# Mutations of a minibinder against a Gluconobacter cobalamin biosynthesis protein

The target was a cobalamin biosynthesis domain-containing protein from Gluconobacter.

Target sequence: MIVAGIGCRPKVDEQSLLDLIMQVTSGRRFDRLAAPEFRKAEPAIPELAKRLNVELVWIDTESLMERQVECETHSAIAFEKTGFSSVAEACALAGAGPKSRLIVMRQSEKDVTCALAQSVET

Starting binder sequence: NKETKMDKIVRFYIKNYKELYEKALRNGDKERAAAYKEAIEILEKGKGLDEKGKKLYLKLAYKIALEVLENI

The two are predicted to dock like this:
Amino acid sequence: MIVAGIGCRPKVDEQSLLDLIMQVTSGRRFDRLAAPEFRKAEPAIPELAKRLNVELVWIDTESLMERQVECETHSAIAFEKTGFSSVAEACALAGAGPKSRLIVMRQSEKDVTCALAQSVET
Amino acid sequence: NKETKMDKIVRFYIKNYKELYEKALRNGDKERAAAYKEAIEILEKGKGLDEKGKKLYLKLAYKIALEVLENI
């Protein structure tokens, strides 16, 4: 299972998310889009998941907190703003399940971030 | 090594809240400093709890810090 995790500011543009996801995945298929629950009011996120025909999973605060120590990319500015120093990577890891691993570290474009994680084989 | 994954997470949050606390003190921001100090104290108290209790105290500390976080 391959999971794309995202981070964004409020009022994110759907096309900006799509462009970055396509860059990070190199246009390859993935199974889940994982987004932080504190962005659940953003209509662009579920619209994009529907457009891409992928499962959308909302990552709760507890899961984001618990995966921070496993993230490779950390931002003090992000931590000061949200309480998480890595949102996209933590979302990808949590969305891919326990013992998942990062396969593409956080990339960013303007106000969006994206990372990929892979689940342990079942 | 006796440190669990949950212990690492608690240490990670204490470190980050301490950095914000020190920044708030340098800026004279007493409200932020008080919130981060309270979050740190909650996490320090939680060190003696089991994994479930540590998770609860992580959430409690986050709720306190959230009062001064900028929502994005």

All structures and binding outcomes described here were computed, and none came from experiment.

## Helix 1 and the C-terminal loop of the binder

I9Y/K23R changed helix 1, where Ile9 lay against target Glu66 and Val69, and Lys23 formed a salt bridge with target Glu80. The mutant was predicted to bind much more weakly, so the starting design remained the running best. Arg23 kept the bridge, while Tyr9 met target Gln68, Val69 and His74, and binder Lys5 switched from target Glu70 to Glu72. The bulky ring may have displaced this end of the helix.

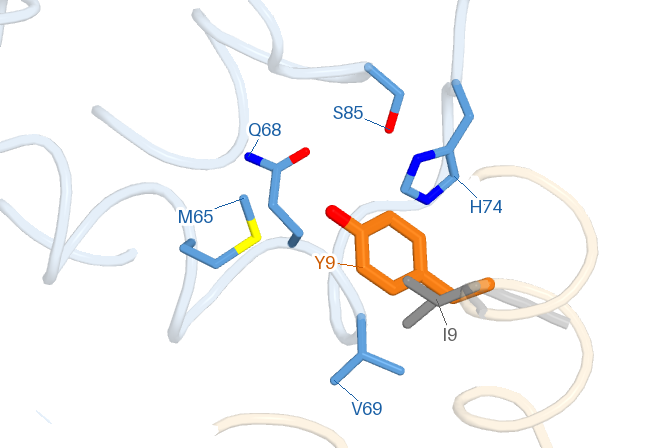
I9Y near target Gln68, Val69 and His74, with the old binder laid onto the new pose (old side chain gray, new orange, target residues blue). Dashes in these pictures mark polar contacts in a single prediction; the discussion ignores those that don't recur across predictions.

L66K/L69R replaced Leu66 in helix 3, which had no stable target contact, and Leu69 in the loop, which touched target Glu80, Lys81 and Thr82. Computed binding went up, and both mutations entered the running best. Arg69 retained those neighbors and added a hydrogen bond to the target Lys81 backbone, whereas Lys66 found no lasting partner. That bond was a plausible source of the gain, although neither mutation was tried alone.

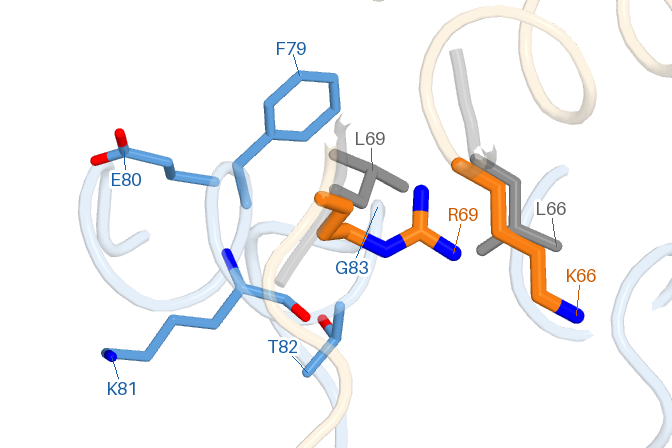
L66K/L69R, shown with target residues Phe79 through Gly83.

K23R/R69S altered the lysine paired with target Glu80 and the newly installed arginine along target Glu80, Lys81 and Thr82. Predicted binding fell sharply, and the mutant was dropped. Arg23 again preserved the salt bridge, but Ser69 only grazed the target, suggesting that serine was too short to anchor the loop.

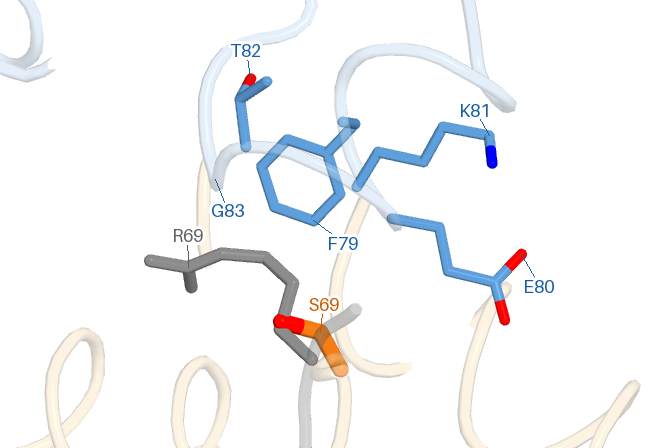
R69S beside target Glu80, Lys81 and Thr82.

I9F/L58I changed Ile9, next to target Glu66 and Val69, and Leu58 in helix 3, which rested on target Met65. This mutant was predicted to bind far more weakly and was not kept. Ile58 still reached the methionine, while Phe9 moved onto target Gln68, Val69 and His74, and binder Lys5 again changed its salt-bridge partner. The resemblance to the Tyr9 mutant suggested that position 9 accommodated aromatic rings poorly.

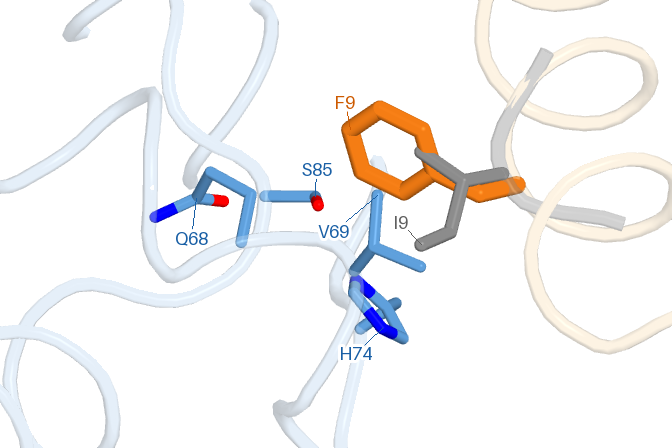
I9F near target Gln68, Val69 and His74, with the old binder superimposed on the new pose.

## The aromatic face of binder helix 1

Y13W/K55R replaced Tyr13, which touched target Met65, Gln68 and Phe79 and hydrogen-bonded to the Gly83 backbone, and Lys55 in helix 3, which paired with target Glu66. Computed binding went down, leaving the running best unchanged. Trp13 reached target Phe84 and bonded to the Met65 backbone instead, while Arg55 bridged target Glu62 and Glu66. Binder Lys5 and Ile9 lost contacts, so the larger ring may have fitted at its neighbors' expense.

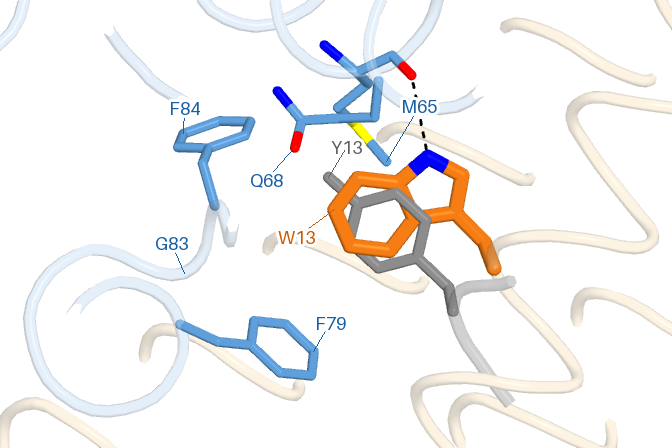
Y13W among target Met65, Gln68, Phe79, Gly83 and Phe84.

F12Y/R69K changed Phe12, which lay on target Gln68, Val69 and His74, and Arg69, which ran along target Glu80 to Thr82. Predicted binding stayed about level, and neither mutation was adopted. Tyr12 left target His74 but hydrogen-bonded to Gln68 and Ser85. Lys69 gave up the arginine's packing and bonded to the target Glu80 backbone. Gains and losses may have cancelled, or both changes may have mattered little.

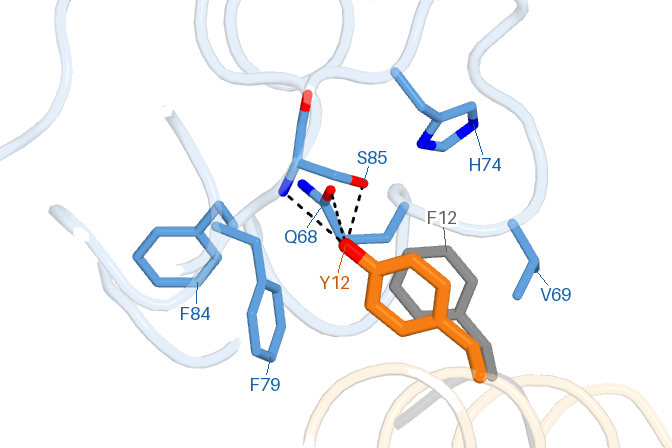
F12Y with target Gln68, Val69, His74, Phe79 and Ser85.

F12L/Y17L exchanged two rings for leucine: Phe12, on target Gln68, Val69 and His74, and Tyr17, on target Phe79. The mutant was predicted to bind much more weakly and was set aside. Leu12 retained only target Gln68, and Leu17 still met Phe79, but binder Tyr13 lost its packing against target Met65 and Gln68. Shrinking both side chains probably loosened the aromatic face as a whole.

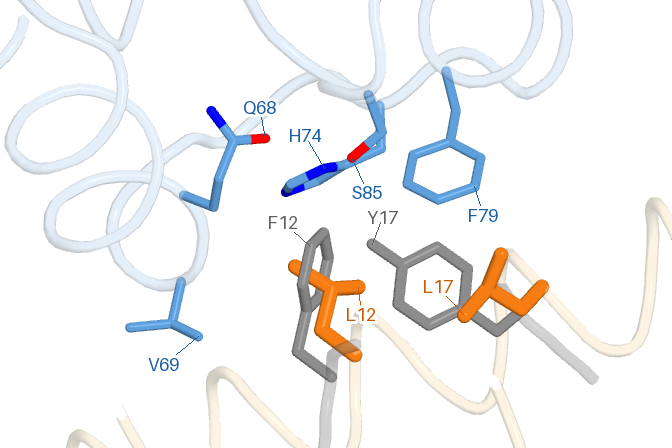
F12L/Y17L opposite target Gln68, Val69, His74 and Phe79.

## Target Met65, Phe79 and the surrounding charges

K5R/E70Q changed binder Lys5, which paired with target Glu70 near the like-charged target Arg67, and the binder's own Glu70, a loop residue paired with target Lys81. Computed binding was essentially unchanged, and the running best stood. Arg5 kept both the attraction and the repulsion and added a hydrogen bond to the target Glu66 backbone, while binder Gln70 had no persistent contact. The lost salt bridge was presumably minor or was offset.

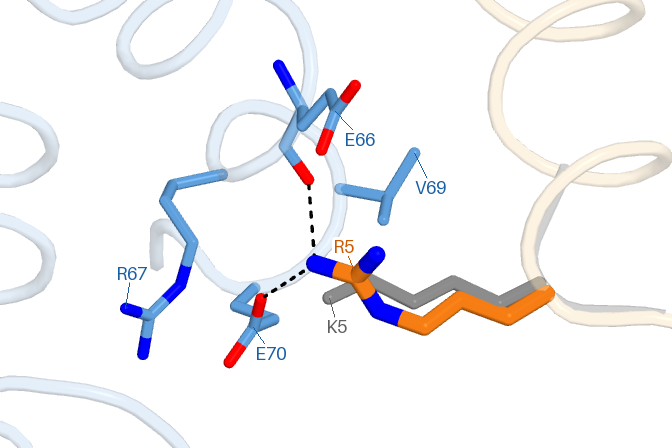
K5R near target Glu66, Arg67, Val69 and Glu70.

In helix 3, K55R/L58E replaced the lysine bridged to target Glu66 and the leucine covering target Met65. Computed binding dropped steeply, and the mutant was discarded. It could not be placed reliably on the target, so no new contacts could be assigned. A likely difficulty was that Glu58 brought a negative charge to a nonpolar contact flanked by target Glu62 and Glu66.

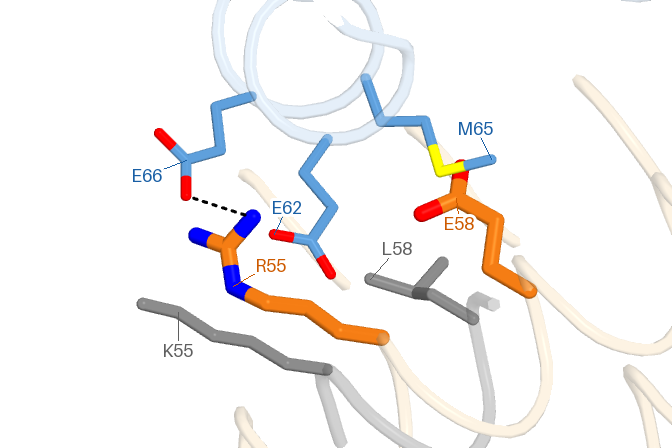
K55R/L58E with target Glu62, Met65 and Glu66.

Y13L/L20M changed Tyr13, which spanned target Met65, Gln68, Phe79 and Gly83, and Leu20, farther along helix 1 on target Phe79 and Glu80. Predicted binding was far weaker, and neither mutation was retained. No dependable binding mode emerged. Leucine lacks the reach and the hydroxyl of tyrosine, which could account for the loss, although Met20 may have contributed.

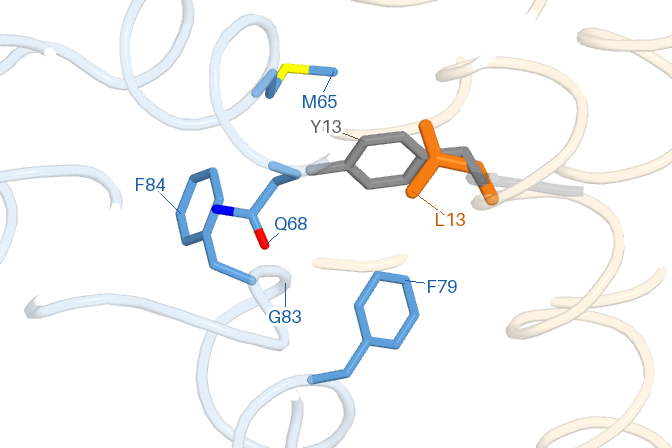
Y13L near target Met65, Phe79 and Gly83, with the mutant laid onto the earlier design's pose.

K5F/F12H removed the binder's charge beside target Arg67 and Glu70 and changed the ring lying on target Gln68, Val69 and His74. The mutant was predicted to bind about as tightly as the running best and did not replace it. Phe5 leaned on target Val69 and Glu70, while His12 traded target His74 for a hydrogen bond to Ser85. Both positions appeared able to exchange one kind of interaction for another.

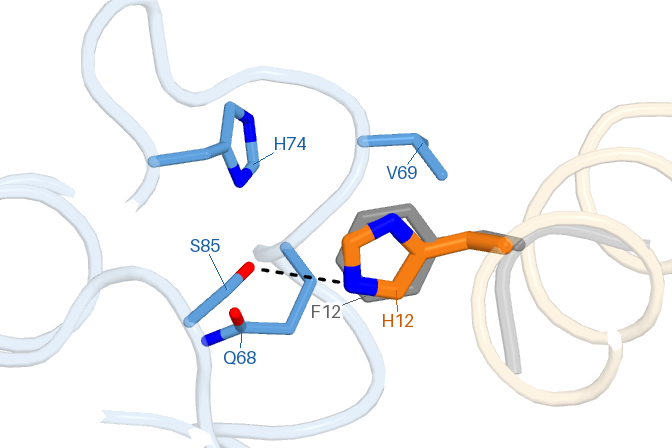
F12H beside target Gln68, Val69, His74 and Ser85.

Y17V/R69S shortened Tyr17, which touched target Phe79, and Arg69, which lay along target Glu80 to Thr82. Computed binding went down by a wide margin, and the running best was kept. The modelled complex was too uncertain to interpret. Both Ser69 mutants had now fared badly, consistent with a need for a longer side chain there, though losing the Tyr17 ring could also have mattered.

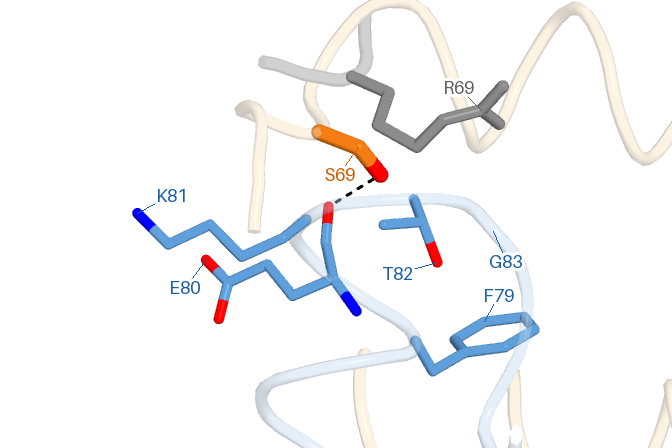
R69S, shown with target residues Phe79 through Gly83.

## The surface around target Phe79 and Phe84

N16G/Y62F changed Asn16 in helix 1, which touched target Phe79, and Tyr62 in helix 3, which sat against target Thr61, Met65, Gly83 and Phe84. The mutant was predicted to bind more weakly and was not carried forward. Gly16 scarcely reached the target, Phe62 lost target Gly83, and the binder shifted, taking its Ile9 away from target Glu66. Glycine removes packing and tends to destabilize helices, which made it a plausible cause.

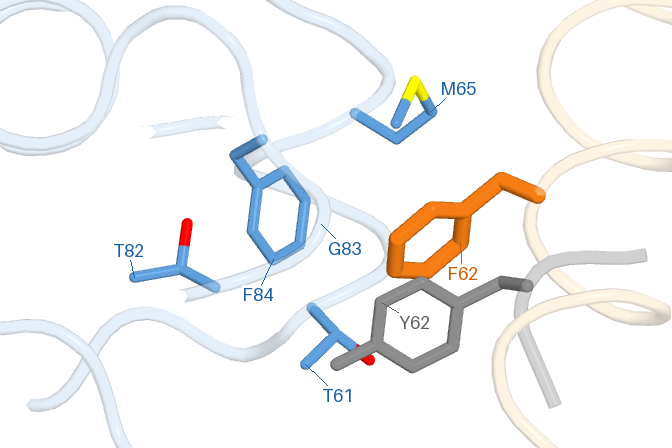
Y62F among target Thr61, Met65, Gly83 and Phe84.

N16G/Y62R made the same change beside target Phe79 but put arginine in place of the tyrosine on target Thr61, Met65, Gly83 and Phe84. Computed binding fell far below that of the running best, which was retained. Arg62 touched only target Met65 and Phe84, and binder Tyr13 and Arg69 also lost some packing. Because the preceding mutant shared Gly16, the deeper loss pointed to Arg62, whose charge probably suited this largely nonpolar patch poorly.

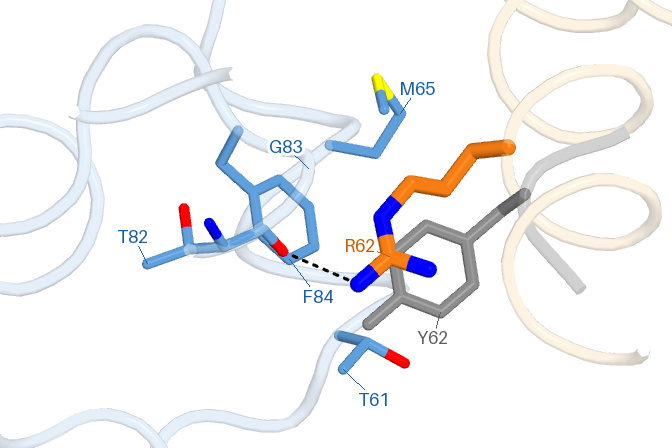
Y62R with target Thr61, Met65, Gly83 and Phe84.

Y62F/N71D removed the hydroxyl from Tyr62 on that same patch and changed Asn71, a loop residue with no stable target contact. The mutant was predicted to bind more tightly and became the running best. Phe62 kept all the tyrosine's neighbors. Asp71 formed a salt bridge with target Arg39, lay against Lys81 and Thr82, and made a main-chain hydrogen bond with Lys81. Binder Ile72 gained target Phe38, while binder Arg69 left target Glu80 and moved its hydrogen bond to the Thr82 backbone. A better-anchored tail was the likely explanation, although N71D was not tested alone.

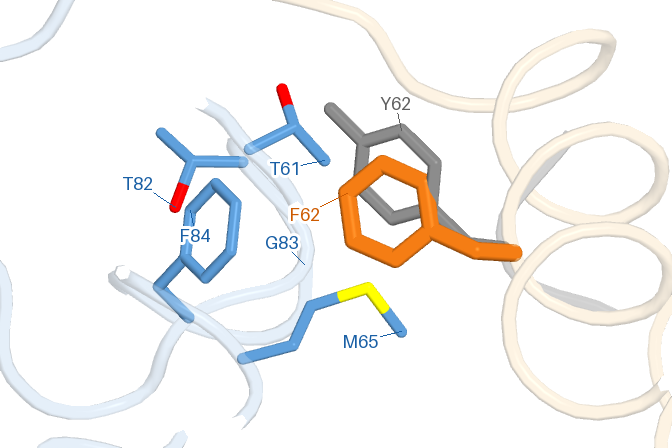
Y62F beside target Thr61, Met65, Thr82, Gly83 and Phe84.

## The middle of helix 1 and the binder's tail

Y13A/R69K replaced Tyr13, which now touched target Met65 and Phe79 and bonded to the Gly83 backbone, and Arg69, now against target Lys81 to Gly83. Predicted binding weakened greatly, and the mutant was dropped. No reliable arrangement of the complex was obtained. Since Lys69 had been tolerated in an earlier mutant, removal of the Tyr13 ring was the more probable cause.

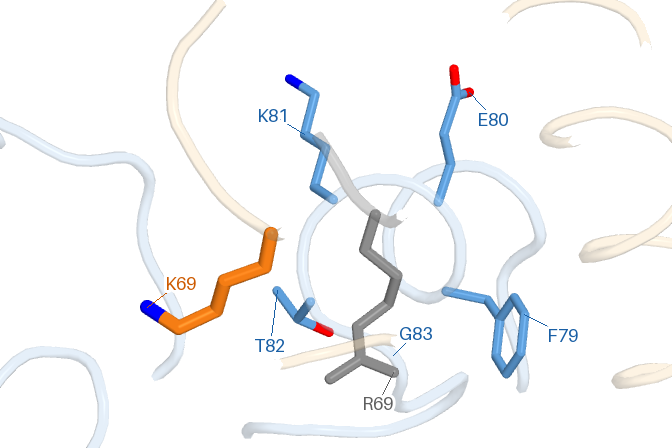
R69K near target Glu80, Lys81, Thr82 and Gly83.

F12L/I72V trimmed Phe12, on target Gln68, Val69 and His74, and the terminal Ile72, which touched target Phe38 and Thr82 and shared a main-chain hydrogen bond with Lys81. Computed binding hardly moved, so the running best stayed. Val72 preserved the isoleucine's contacts, Leu12 lost only target His74, and binder Lys8 and Asp71 picked up target Val69 and Pro10, respectively. This suggested that Y17L had driven the loss in F12L/Y17L, although the two mutants had different parents.

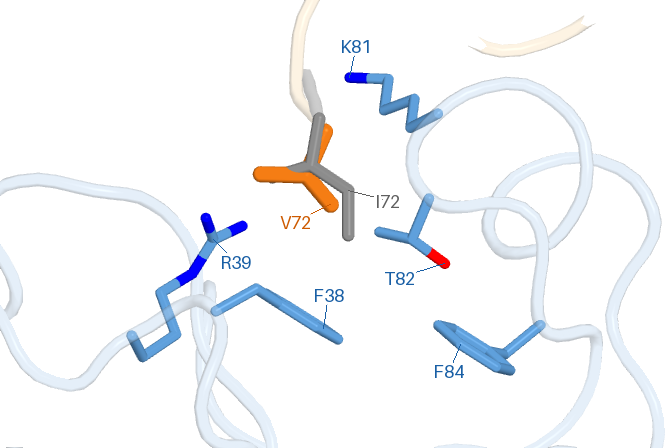
I72V with target Phe38, Arg39, Lys81 and Thr82.

F12Y/L20K changed the ring on target Gln68, Val69 and His74 and the leucine on target Phe79 and Glu80. The mutant was predicted to bind far more weakly and was not adopted. Its position on the target was too uncertain to give contacts. Tyr12 had been tolerated before, so the likelier problem was Lys20, which replaced a hydrophobic partner of target Phe79 with a charged one.

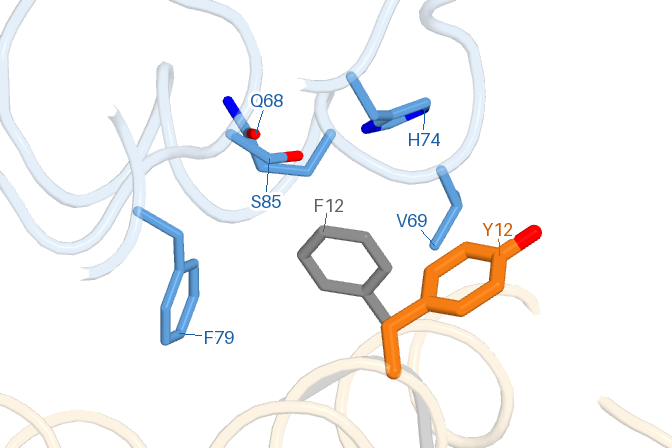
F12Y near target Gln68, Val69 and His74, with the mutant superimposed on the earlier design's pose.

## The interface as a whole

The best design overall carried Y62F/L66K/L69R/N71D. It was predicted to bind much more tightly than the starting design, and its interface was modelled with confidence.

Final binder sequence: NKETKMDKIVRFYIKNYKELYEKALRNGDKERAAAYKEAIEILEKGKGLDEKGKKLYLKLAFKIAKEVREDI

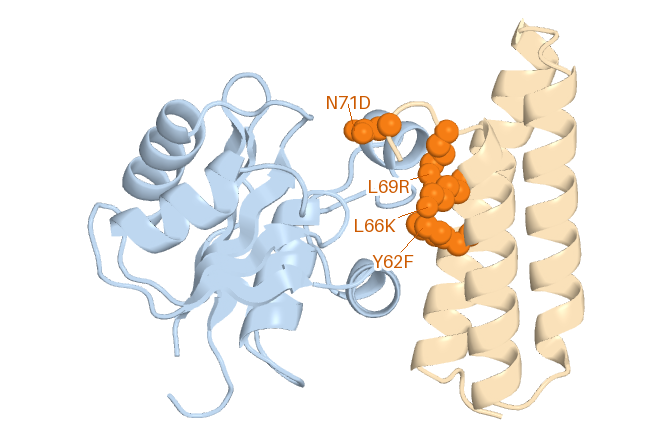
The final complex, with the target pale blue, the binder pale orange and the side chains changed by Y62F/L66K/L69R/N71D as orange spheres.

Because mutations came in pairs, preferences at single positions remained inferences. The predictions favored a largely nonpolar core over target Met65, Phe79 and Phe84. On the binder, this meant tyrosine at 13, hydrogen-bonded to the target Gly83 backbone, aromatic rings at 17 and 62, and leucines at 20 and 58. In the tail, they favored a long basic side chain at 69 that could reach the target backbone, aspartate at 71 opposite target Arg39, and isoleucine or valine at 72 against target Phe38. Binder lysines 23, 55 and 59 complemented target Glu80, Glu66 and Glu62, respectively, although the need for those charges was not tested.

Binder positions 5 and 12 appeared tolerant of varied side chains. The predictions disfavored mutants with an aromatic ring at 9, tryptophan or a smaller residue at 13, glycine at 16, an aliphatic residue at 17, serine at 69, or a charge at 20, 58 or 62.